# A nanobody against a Vibrio metal-binding protein, mutation by mutation

The surface that this nanobody covered on its target, a metal-binding protein from Vibrio, consisted of a helical stretch and a neighboring loop. It mixed nonpolar side chains with a glutamate, lysines and exposed backbone groups. All structures and outcomes described here were computed, and none was measured in an experiment.

Target sequence, possibly one domain of the protein: MEQHIHAHKILNQLKVQPMTEEQLHQFIAAEFGTQVLFRTCKLSGMDTNTVLEFFQAKQKVIIKDGVWHLNLAEICQH

Starting nanobody: EVQLVESGGGVVQPGGSLRLSCVASRIIVRSYSFAWYRQTPGNQRDWLATIFRNGLLVYADSVKGRFTVSRDNAKNTVYLQMNSLRPEDTALYYCRDLRNDYWGQGTLVTVSS

Co-folded model of the target and the binder:
Amino acid sequence: MEQHIHAHKILNQLKVQPMTEEQLHQFIAAEFGTQVLFRTCKLSGMDTNTVLEFFQAKQKVIIKDGVWHLNLAEICQH
Amino acid sequence: EVQLVESGGGVVQPGGSLRLSCVASRIIVRSYSFAWYRQTPGNQRDWLATIFRNGLLVYADSVKGRFTVSRDNAKNTVYLQMNSLRPEDTALYYCRDLRNDYWGQGTLVTVSS
Repeated sequence: MEQHIHAHKILNQLKVQPMTEEQLHQFIAAEFGTQVLFRTCKLSGMDTNTVLEFFQAKQKVIIKDGVWHLNLAEICQH
Repeated sequence: EVQLVESGGGVVQPGGSLRLSCVASRIIVRSYSFAWYRQTPGNQRDWLATIFRNGLLVYADSVKGRFTVSRDNAKNTVYLQMNSLRPEDTALYYCRDLRNDYWGQGTLVTVSS
């Protein structure tokens, strides 16, 4: 049973389209299940709420009017 | 609106310790996630550590083992305990409320002989 999904898969979805937080939760539940835990290269065991806040902390995303967008400056290395 | 006020910065010798405080108003610290950052002139703010609302703590490699984040719900305060300080830790330190995207004004830490 796979326990941890790489968190970058969420960022890949935001590259396809911006989403509200509710839409992100729905996408994650549909694709990975309601009990999914996420990992990065250095962290593991993050539930959905924690990994989304981690992206905010690391400035990987920008939220405008409740819609989550990739922060292209952080993704494109400047 | 949310207000975050950092304090506890100052001048300290290499190897010393400081504890930074981030006092919040108009939100309850227990219910939100907070992160600490630092910034040197001419550079972007570097993420240091996060305390999530569920209690999980994560640290950047550069400070892991030396810095500890905590909160005191009775004082509505988030702390950054900094030990074994080095000259490269000299910076303006900020706390941030992740959900509301509010930042404090910063508190200056100088590590110098």

Residues are numbered sequentially along each chain, not by an antibody scheme.

In the starting model, the binder's CDR2 loop laid Phe52 against the target's Thr50, Glu53 and Phe54, and Val58 against its Leu43. Target Glu53 also formed a hydrogen bond with binder Ser33 and a salt bridge with binder Arg53. From CDR3, Arg96 and Leu98 reached the target around Gln56. The framework contributed too, with Tyr37 and Trp47 at target Ala57 and Asp61 paired with target Lys42.

Each trial mutated the current lead, meaning the best design up to that point, and was compared with it.

## Trial 1: Phenylalanine 52 to glutamate

Changing the binder's phenylalanine 52 to glutamate was computed to be unfavorable. The CDR2 ring had rested against the target's Thr50, Glu53 and Phe54, and the variant could not be placed reliably on the target. Glutamate probably fitted poorly because it removed a broad nonpolar surface and brought a negative charge close to Glu53. The starting design remained the current lead.

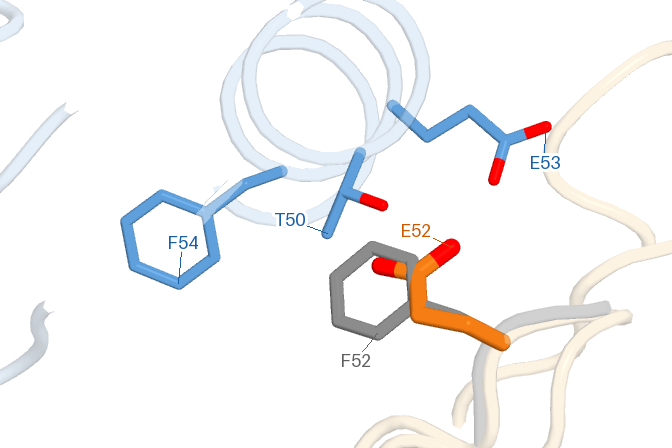
Phenylalanine 52 to glutamate is overlaid on the earlier pose, with the old side chain gray, the new one orange, and target Thr50, Glu53 and Phe54 blue. Dashes in these pictures mark polar contacts in a single prediction; a bond that most other predictions lack is treated as absent in the text.

## Trial 2: Phenylalanine 52 to tryptophan

With phenylalanine 52 mutated to tryptophan, the nanobody scored below the current lead. Tryptophan kept the aromatic character, yet no dependable binding geometry emerged. Its larger double ring may have been hard to accommodate where phenylalanine had met target Thr50, Glu53 and Phe54. The mutation was dropped.

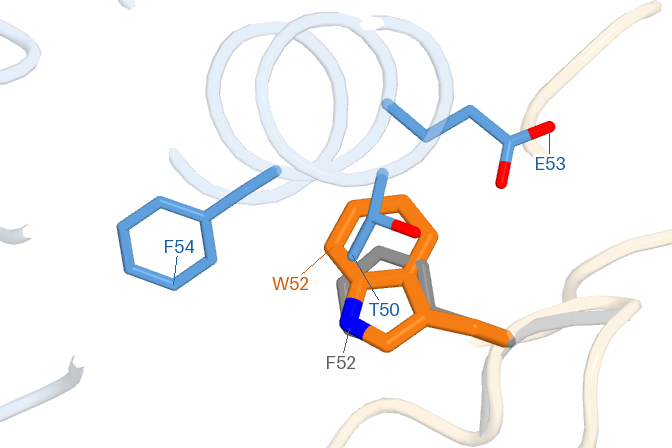
Phenylalanine 52 to tryptophan is superimposed on the earlier pose beside target Thr50, Glu53 and Phe54.

## Trial 3: Serine 33 to aspartate and leucine 98 to alanine

The combination of serine 33 to aspartate and leucine 98 to alanine was predicted to bind worse. Ser33, in CDR1, had hydrogen-bonded to target Glu53. Leu98, in CDR3, had touched target Glu53 and Ala57 while its backbone bonded to Gln56. The variant's position on the target was uncertain. Aspartate could have repelled Glu53, and alanine could have left a gap, but the trial did not separate these effects. Neither mutation was kept.

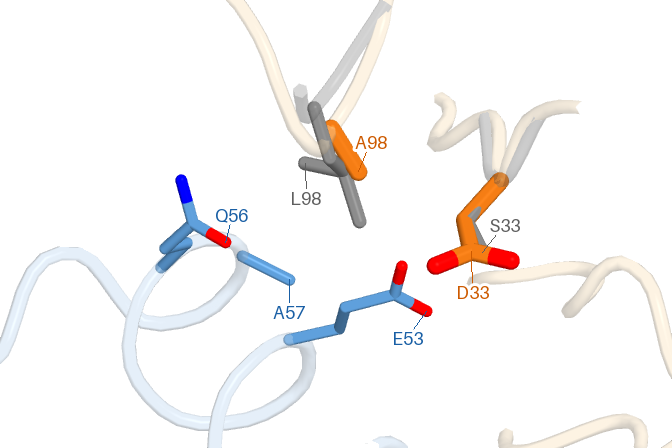
Serine 33 to aspartate and leucine 98 to alanine are overlaid on the earlier pose with target Glu53, Gln56 and Ala57.

## Trial 4: Phenylalanine 52 to tyrosine and arginine 96 to lysine

A variant carrying phenylalanine 52 to tyrosine and arginine 96 to lysine ranked lower than the current lead. Both substitutions were conservative, but together they gave no trustworthy model of the complex. Tyrosine added a hydroxyl to the ring that had contacted target Phe54, while lysine shortened the CDR3 side chain that had hydrogen-bonded to the backbone of target Gln56. Either could have been responsible, and both were discarded.

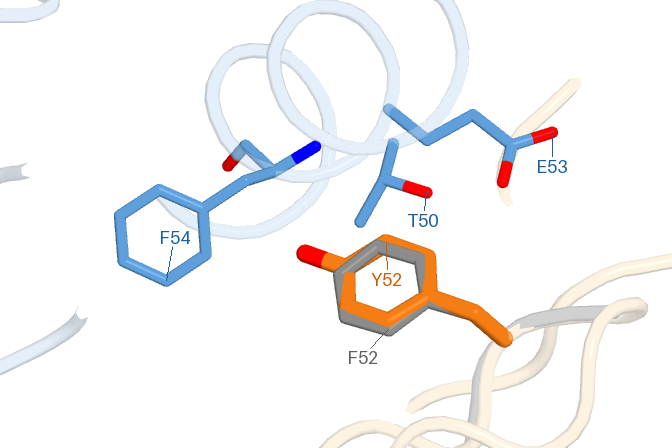
Phenylalanine 52 to tyrosine is shown on the earlier pose near target Thr50, Glu53 and Phe54.

## Trial 5: Arginine 96 to histidine

Mutating arginine 96 to histidine also scored below the current lead. This time position 96 changed alone, and the variant had no well-defined placement. Arginine's long side chain ends in a guanidinium group, a good hydrogen-bond donor for backbone carbonyls. The shorter, mostly neutral histidine probably could not reproduce its bond to target Gln56, so arginine stayed.

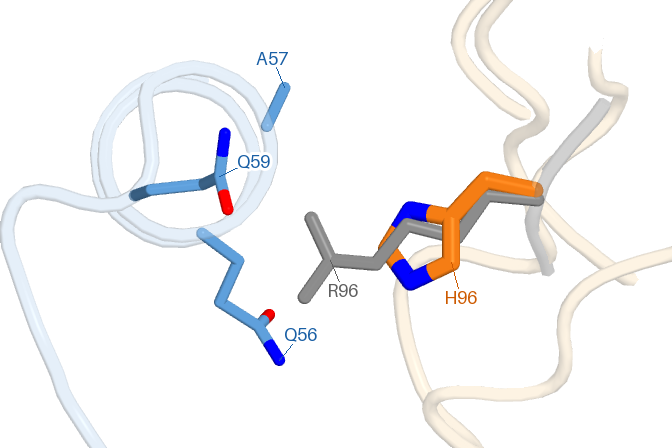
Arginine 96 to histidine is laid over the earlier pose alongside target Gln56, Ala57 and Gln59.

## Trial 6: Leucine 98 to valine

The mutation of leucine 98 to valine was computed to be favorable. Leucine had lain against target Glu53 and Ala57, with a backbone hydrogen bond to Gln56. Valine instead nestled against Gln56 and Ala57, without that bond. A compact, branched side chain may have sat more comfortably on this part of the helix, although the contacts alone did not explain the gain. The Val98 variant became the current lead.

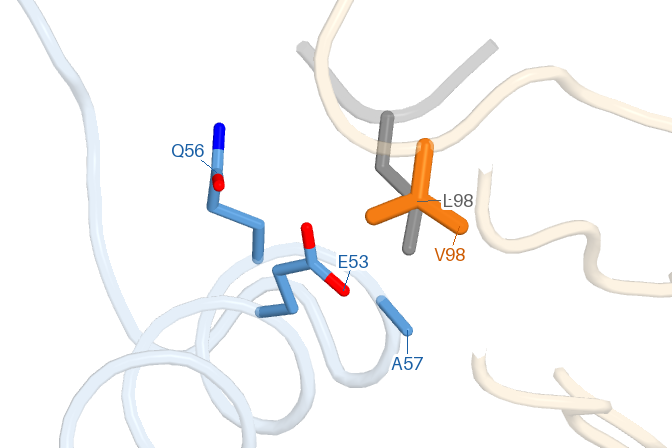
Leucine 98 to valine appears with target Glu53, Gln56 and Ala57.

## Trial 7: Valine 58 to alanine

Replacing valine 58 with alanine gave a design predicted to bind better. In the current lead, this CDR2 valine had touched target Lys42, Leu43 and Phe54, whereas alanine reached only Phe54. Elsewhere, the salt bridge between binder Arg53 and target Glu53, seen in the starting model, reappeared. Valine's nonpolar bulk was evidently dispensable, and removing it may have let the loop settle differently. Ala58 joined Val98 in the current lead.

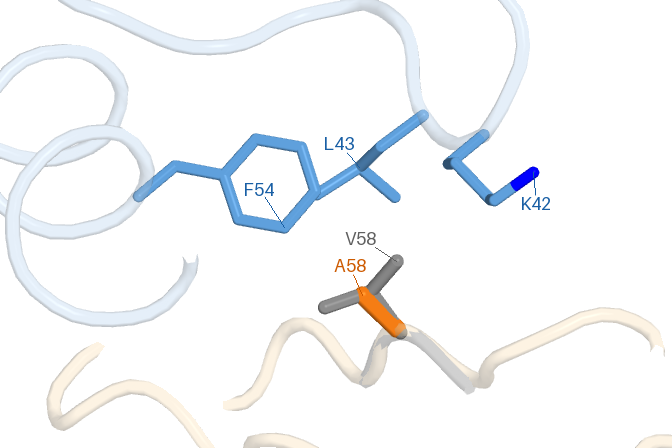
Valine 58 to alanine is drawn beside target Lys42, Leu43 and Phe54.

## Trial 8: Serine 31 to asparagine

Serine 31 to asparagine left the ranking essentially unchanged. Neither side chain at this CDR1 position made a persistent contact with the target, which probably explained the indifference. Binder Leu56 lost its contact with target Leu43, at no evident cost. The mutation was not carried forward.

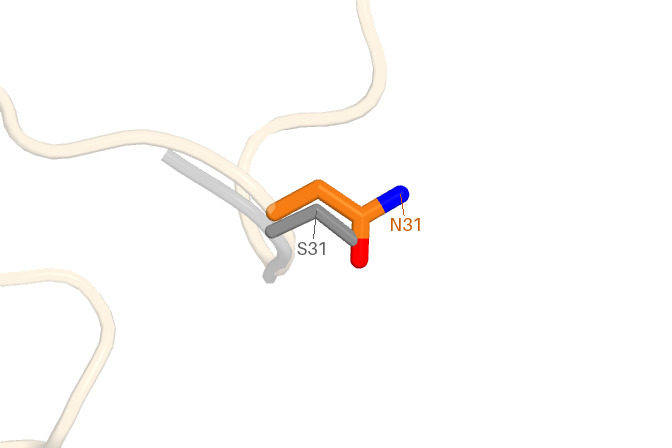
Serine 31 to asparagine is shown with no target residue close enough to be drawn.

## Trial 9: Phenylalanine 52 to asparagine

When phenylalanine 52 was changed to asparagine, the design ranked far lower. In the current lead, the ring contacted target Leu43 as well as Thr50, Glu53 and Phe54. With asparagine, the arrangement of the complex became unreliable. A small polar amide presumably could not cover this largely nonpolar patch, suggesting that glutamate's charge had not been the only problem in trial 1. Phe52 was retained.

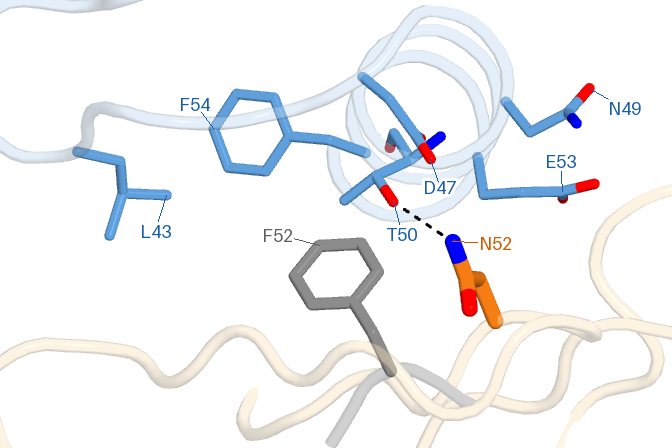
Phenylalanine 52 to asparagine is shown among target residues including Leu43, Thr50, Glu53 and Phe54.

## Trial 10: Phenylalanine 52 to lysine

Phenylalanine 52 to lysine was computed to be strongly unfavorable. Lysine might in principle have paired with target Glu53, but no convincing docked structure resulted. Its flexible, charged chain was probably a poor substitute for a flat ring against target Leu43 and Phe54. The current lead stood.

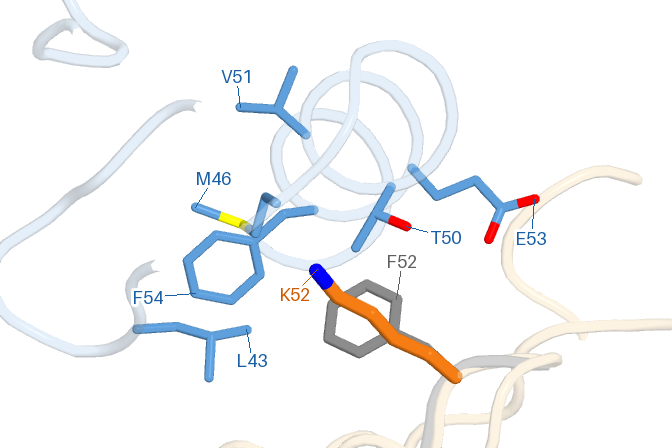
Phenylalanine 52 to lysine is overlaid on the earlier pose, with target Leu43, Thr50, Glu53 and Phe54 among the residues drawn.

## Trial 11: Arginine 53 to valine

The binder with arginine 53 mutated to valine scored about level with the current lead. Its CDR2 arginine had formed a salt bridge with target Glu53, while valine made no lasting target contact. Binder Phe52 and Leu56 also lost touch with target Leu43. The salt bridge apparently contributed little overall, perhaps because charged groups must give up favorable interactions with water in order to pair. Valine was not adopted.

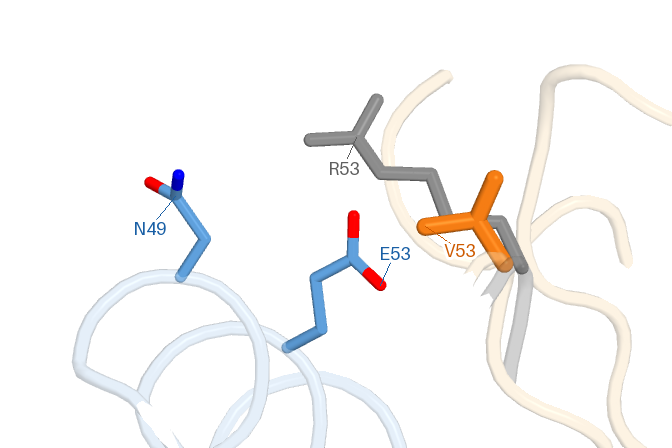
Arginine 53 to valine in the binder is shown near target Asn49 and Glu53.

## Trial 12: Valine 98 to histidine

Exchanging valine 98 for histidine produced a variant predicted to bind much worse. Valine had fitted against target Gln56 and Ala57, and the histidine variant could not be positioned with any certainty. A wider, polar ring likely disturbed the close approach of CDR3 to the helix. Val98 stayed.

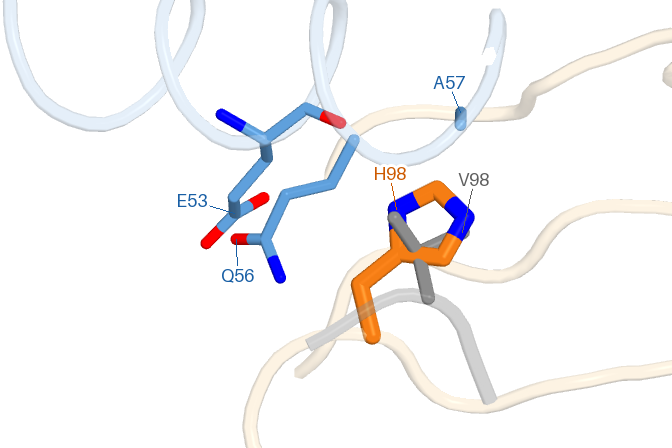
Valine 98 to histidine is pictured with target Glu53, Gln56 and Ala57.

## Trial 13: Phenylalanine 52 to tryptophan

Phenylalanine 52 to tryptophan, now in the background of Ala58 and Val98, scored far below the current lead. This time the contacts could be examined. Tryptophan still met target Thr50, Glu53 and Phe54, and it added a hydrogen bond to the backbone of Thr50. However, both it and binder Leu56 lost contact with target Leu43, and binder Ala58 switched from Phe54 to Leu43. The larger ring seemed to disturb the surrounding fit more than the new bond could repay, and it was again dropped.

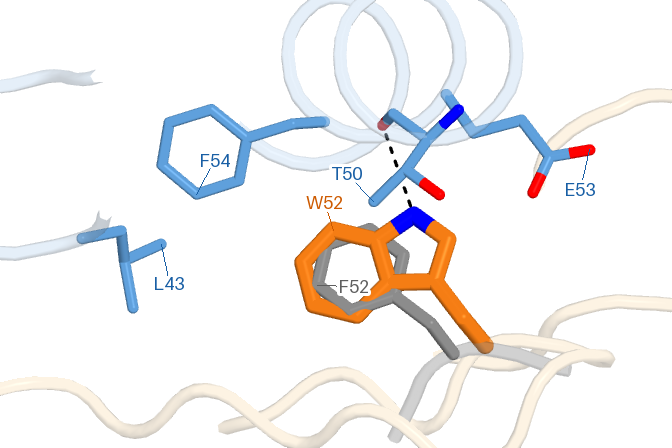
Phenylalanine 52 to tryptophan is displayed with target Leu43, Thr50, Glu53 and Phe54.

## Trial 14: Arginine 53 to asparagine

Changing the binder's arginine 53 to asparagine was computed to be roughly neutral. The salt bridge to target Glu53 disappeared, and asparagine found no stable partner on the target. A polar and a nonpolar replacement had now given similar results, supporting the inference that this position was tolerant. The current lead kept its arginine.

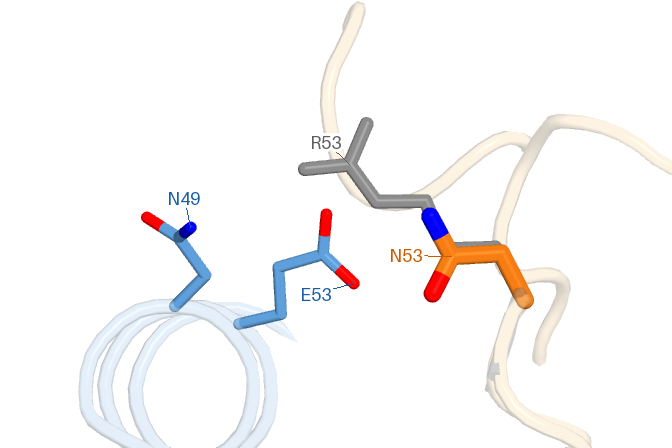
Arginine 53 to asparagine in the binder is drawn with target Asn49 and Glu53.

## Trial 15: Serine 33 to arginine and arginine 96 to glycine

Together, serine 33 to arginine and arginine 96 to glycine ranked far lower than the current lead. The original side chains had hydrogen-bonded to target Glu53 and the Gln56 backbone, respectively, and the variant yielded no credible bound model. Glycine removed the side chain that trial 5 had suggested was important, while arginine may have been too bulky at position 33 despite complementing Glu53 in charge. Their separate effects remained unknown, and neither was kept.

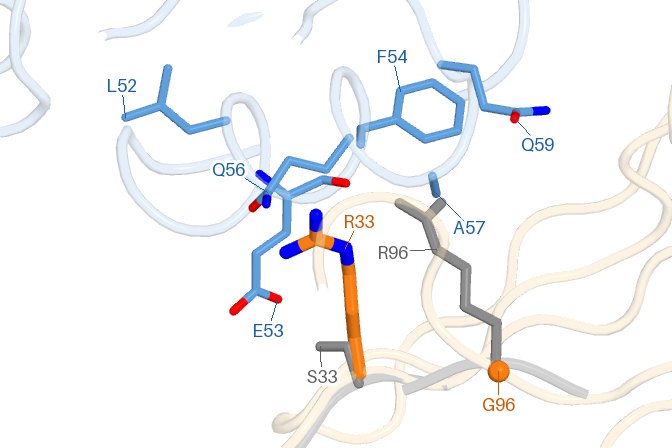
Serine 33 to arginine and arginine 96 to glycine are superimposed on the earlier pose near target residues including Glu53, Phe54, Gln56 and Ala57.

## Trial 16: Serine 33 to asparagine and alanine 58 to aspartate

Pairing serine 33 to asparagine with alanine 58 to aspartate gave a design that scored above the current lead. Asn33 preserved the hydrogen bond to target Glu53 and also rested against that residue. Where Ala58 had touched target Phe54, Asp58 formed salt bridges with target Lys42 and Lys58 and contacted Leu43. A short acidic side chain plausibly suited this spot between positive charges.

The wider interface shifted as well. Binder Tyr37 came against target Gln59, and the backbones of binder Arg45 and Tyr59 gained hydrogen bonds to target Gln59 and Lys42, respectively. Binder Trp47 lost contact with target Phe54, as did binder Phe52 with target Leu43 and Glu53. Neither mutation was tested alone, so the gain belonged to the pair, and both entered the current lead.

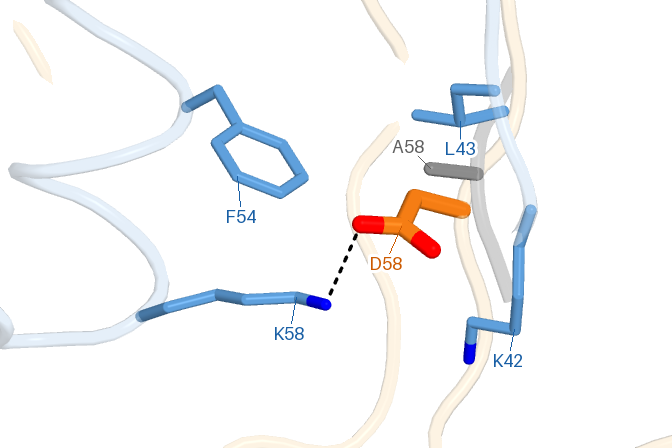
Alanine 58 to aspartate is shown with target Lys42, Leu43, Phe54 and Lys58.

## Trial 17: Valine 98 to methionine

With valine 98 mutated to methionine, the nanobody was predicted to bind far worse. Valine now contacted target Glu53, Gln56 and Ala57, whereas the methionine variant had no reliable orientation on the target. Being nonpolar was apparently not enough here. As with leucine and histidine, a side chain longer than valine seemed to fit less well, and the current lead was unchanged.

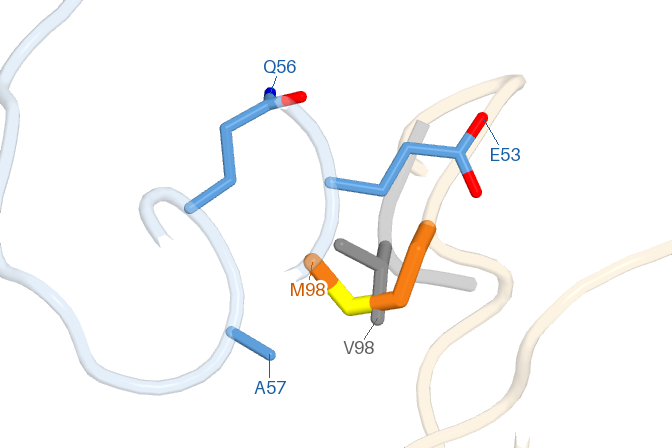
Valine 98 to methionine appears beside target Glu53, Gln56 and Ala57.

## The final design

The best design came from trial 16 and ranked far higher than the start, with a confidently predicted interface. It carried serine 33 to asparagine, leucine 98 to valine, and valine 58 to aspartate by way of alanine. Its model also showed binder Arg99 forming a salt bridge with target Glu21, a contact that no trial tested directly.

Final nanobody: EVQLVESGGGVVQPGGSLRLSCVASRIIVRSYNFAWYRQTPGNQRDWLATIFRNGLLDYADSVKGRFTVSRDNAKNTVYLQMNSLRPEDTALYYCRDVRNDYWGQGTLVTVSS

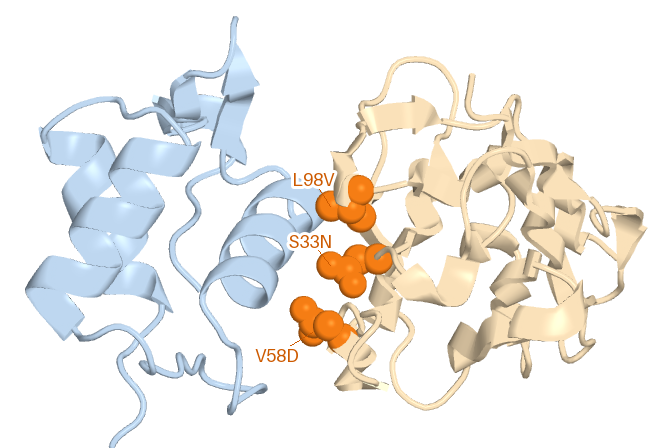
The whole final complex shows the target in pale blue, the binder in pale orange, and side chains that differ from the start as orange spheres.

## What this target wants from a binder

The predictions favored phenylalanine at binder position 52, against target Thr50 and Phe54, and a compact valine at 98, against Glu53, Gln56 and Ala57. They also favored keeping Arg96 within reach of the Gln56 backbone. Asparagine at 33, bonded to target Glu53, and aspartate at 58, between the target's lysines, were favored as a pair. Framework residues Tyr37, Trp47 and Asp61 supported the modelled interface but were never varied, while binder positions 31 and 53 tolerated the substitutions tried.

The computed results argued against charged, small polar or larger residues at 52, histidine or methionine at 98, and histidine at 96. Charged residues at 33 were suspect too, though they appeared only alongside other mutations. Overall, the predictions favored side chains whose size and chemistry matched their patch of the target, and an individual hydrogen bond or salt bridge was no guarantee of a higher rank.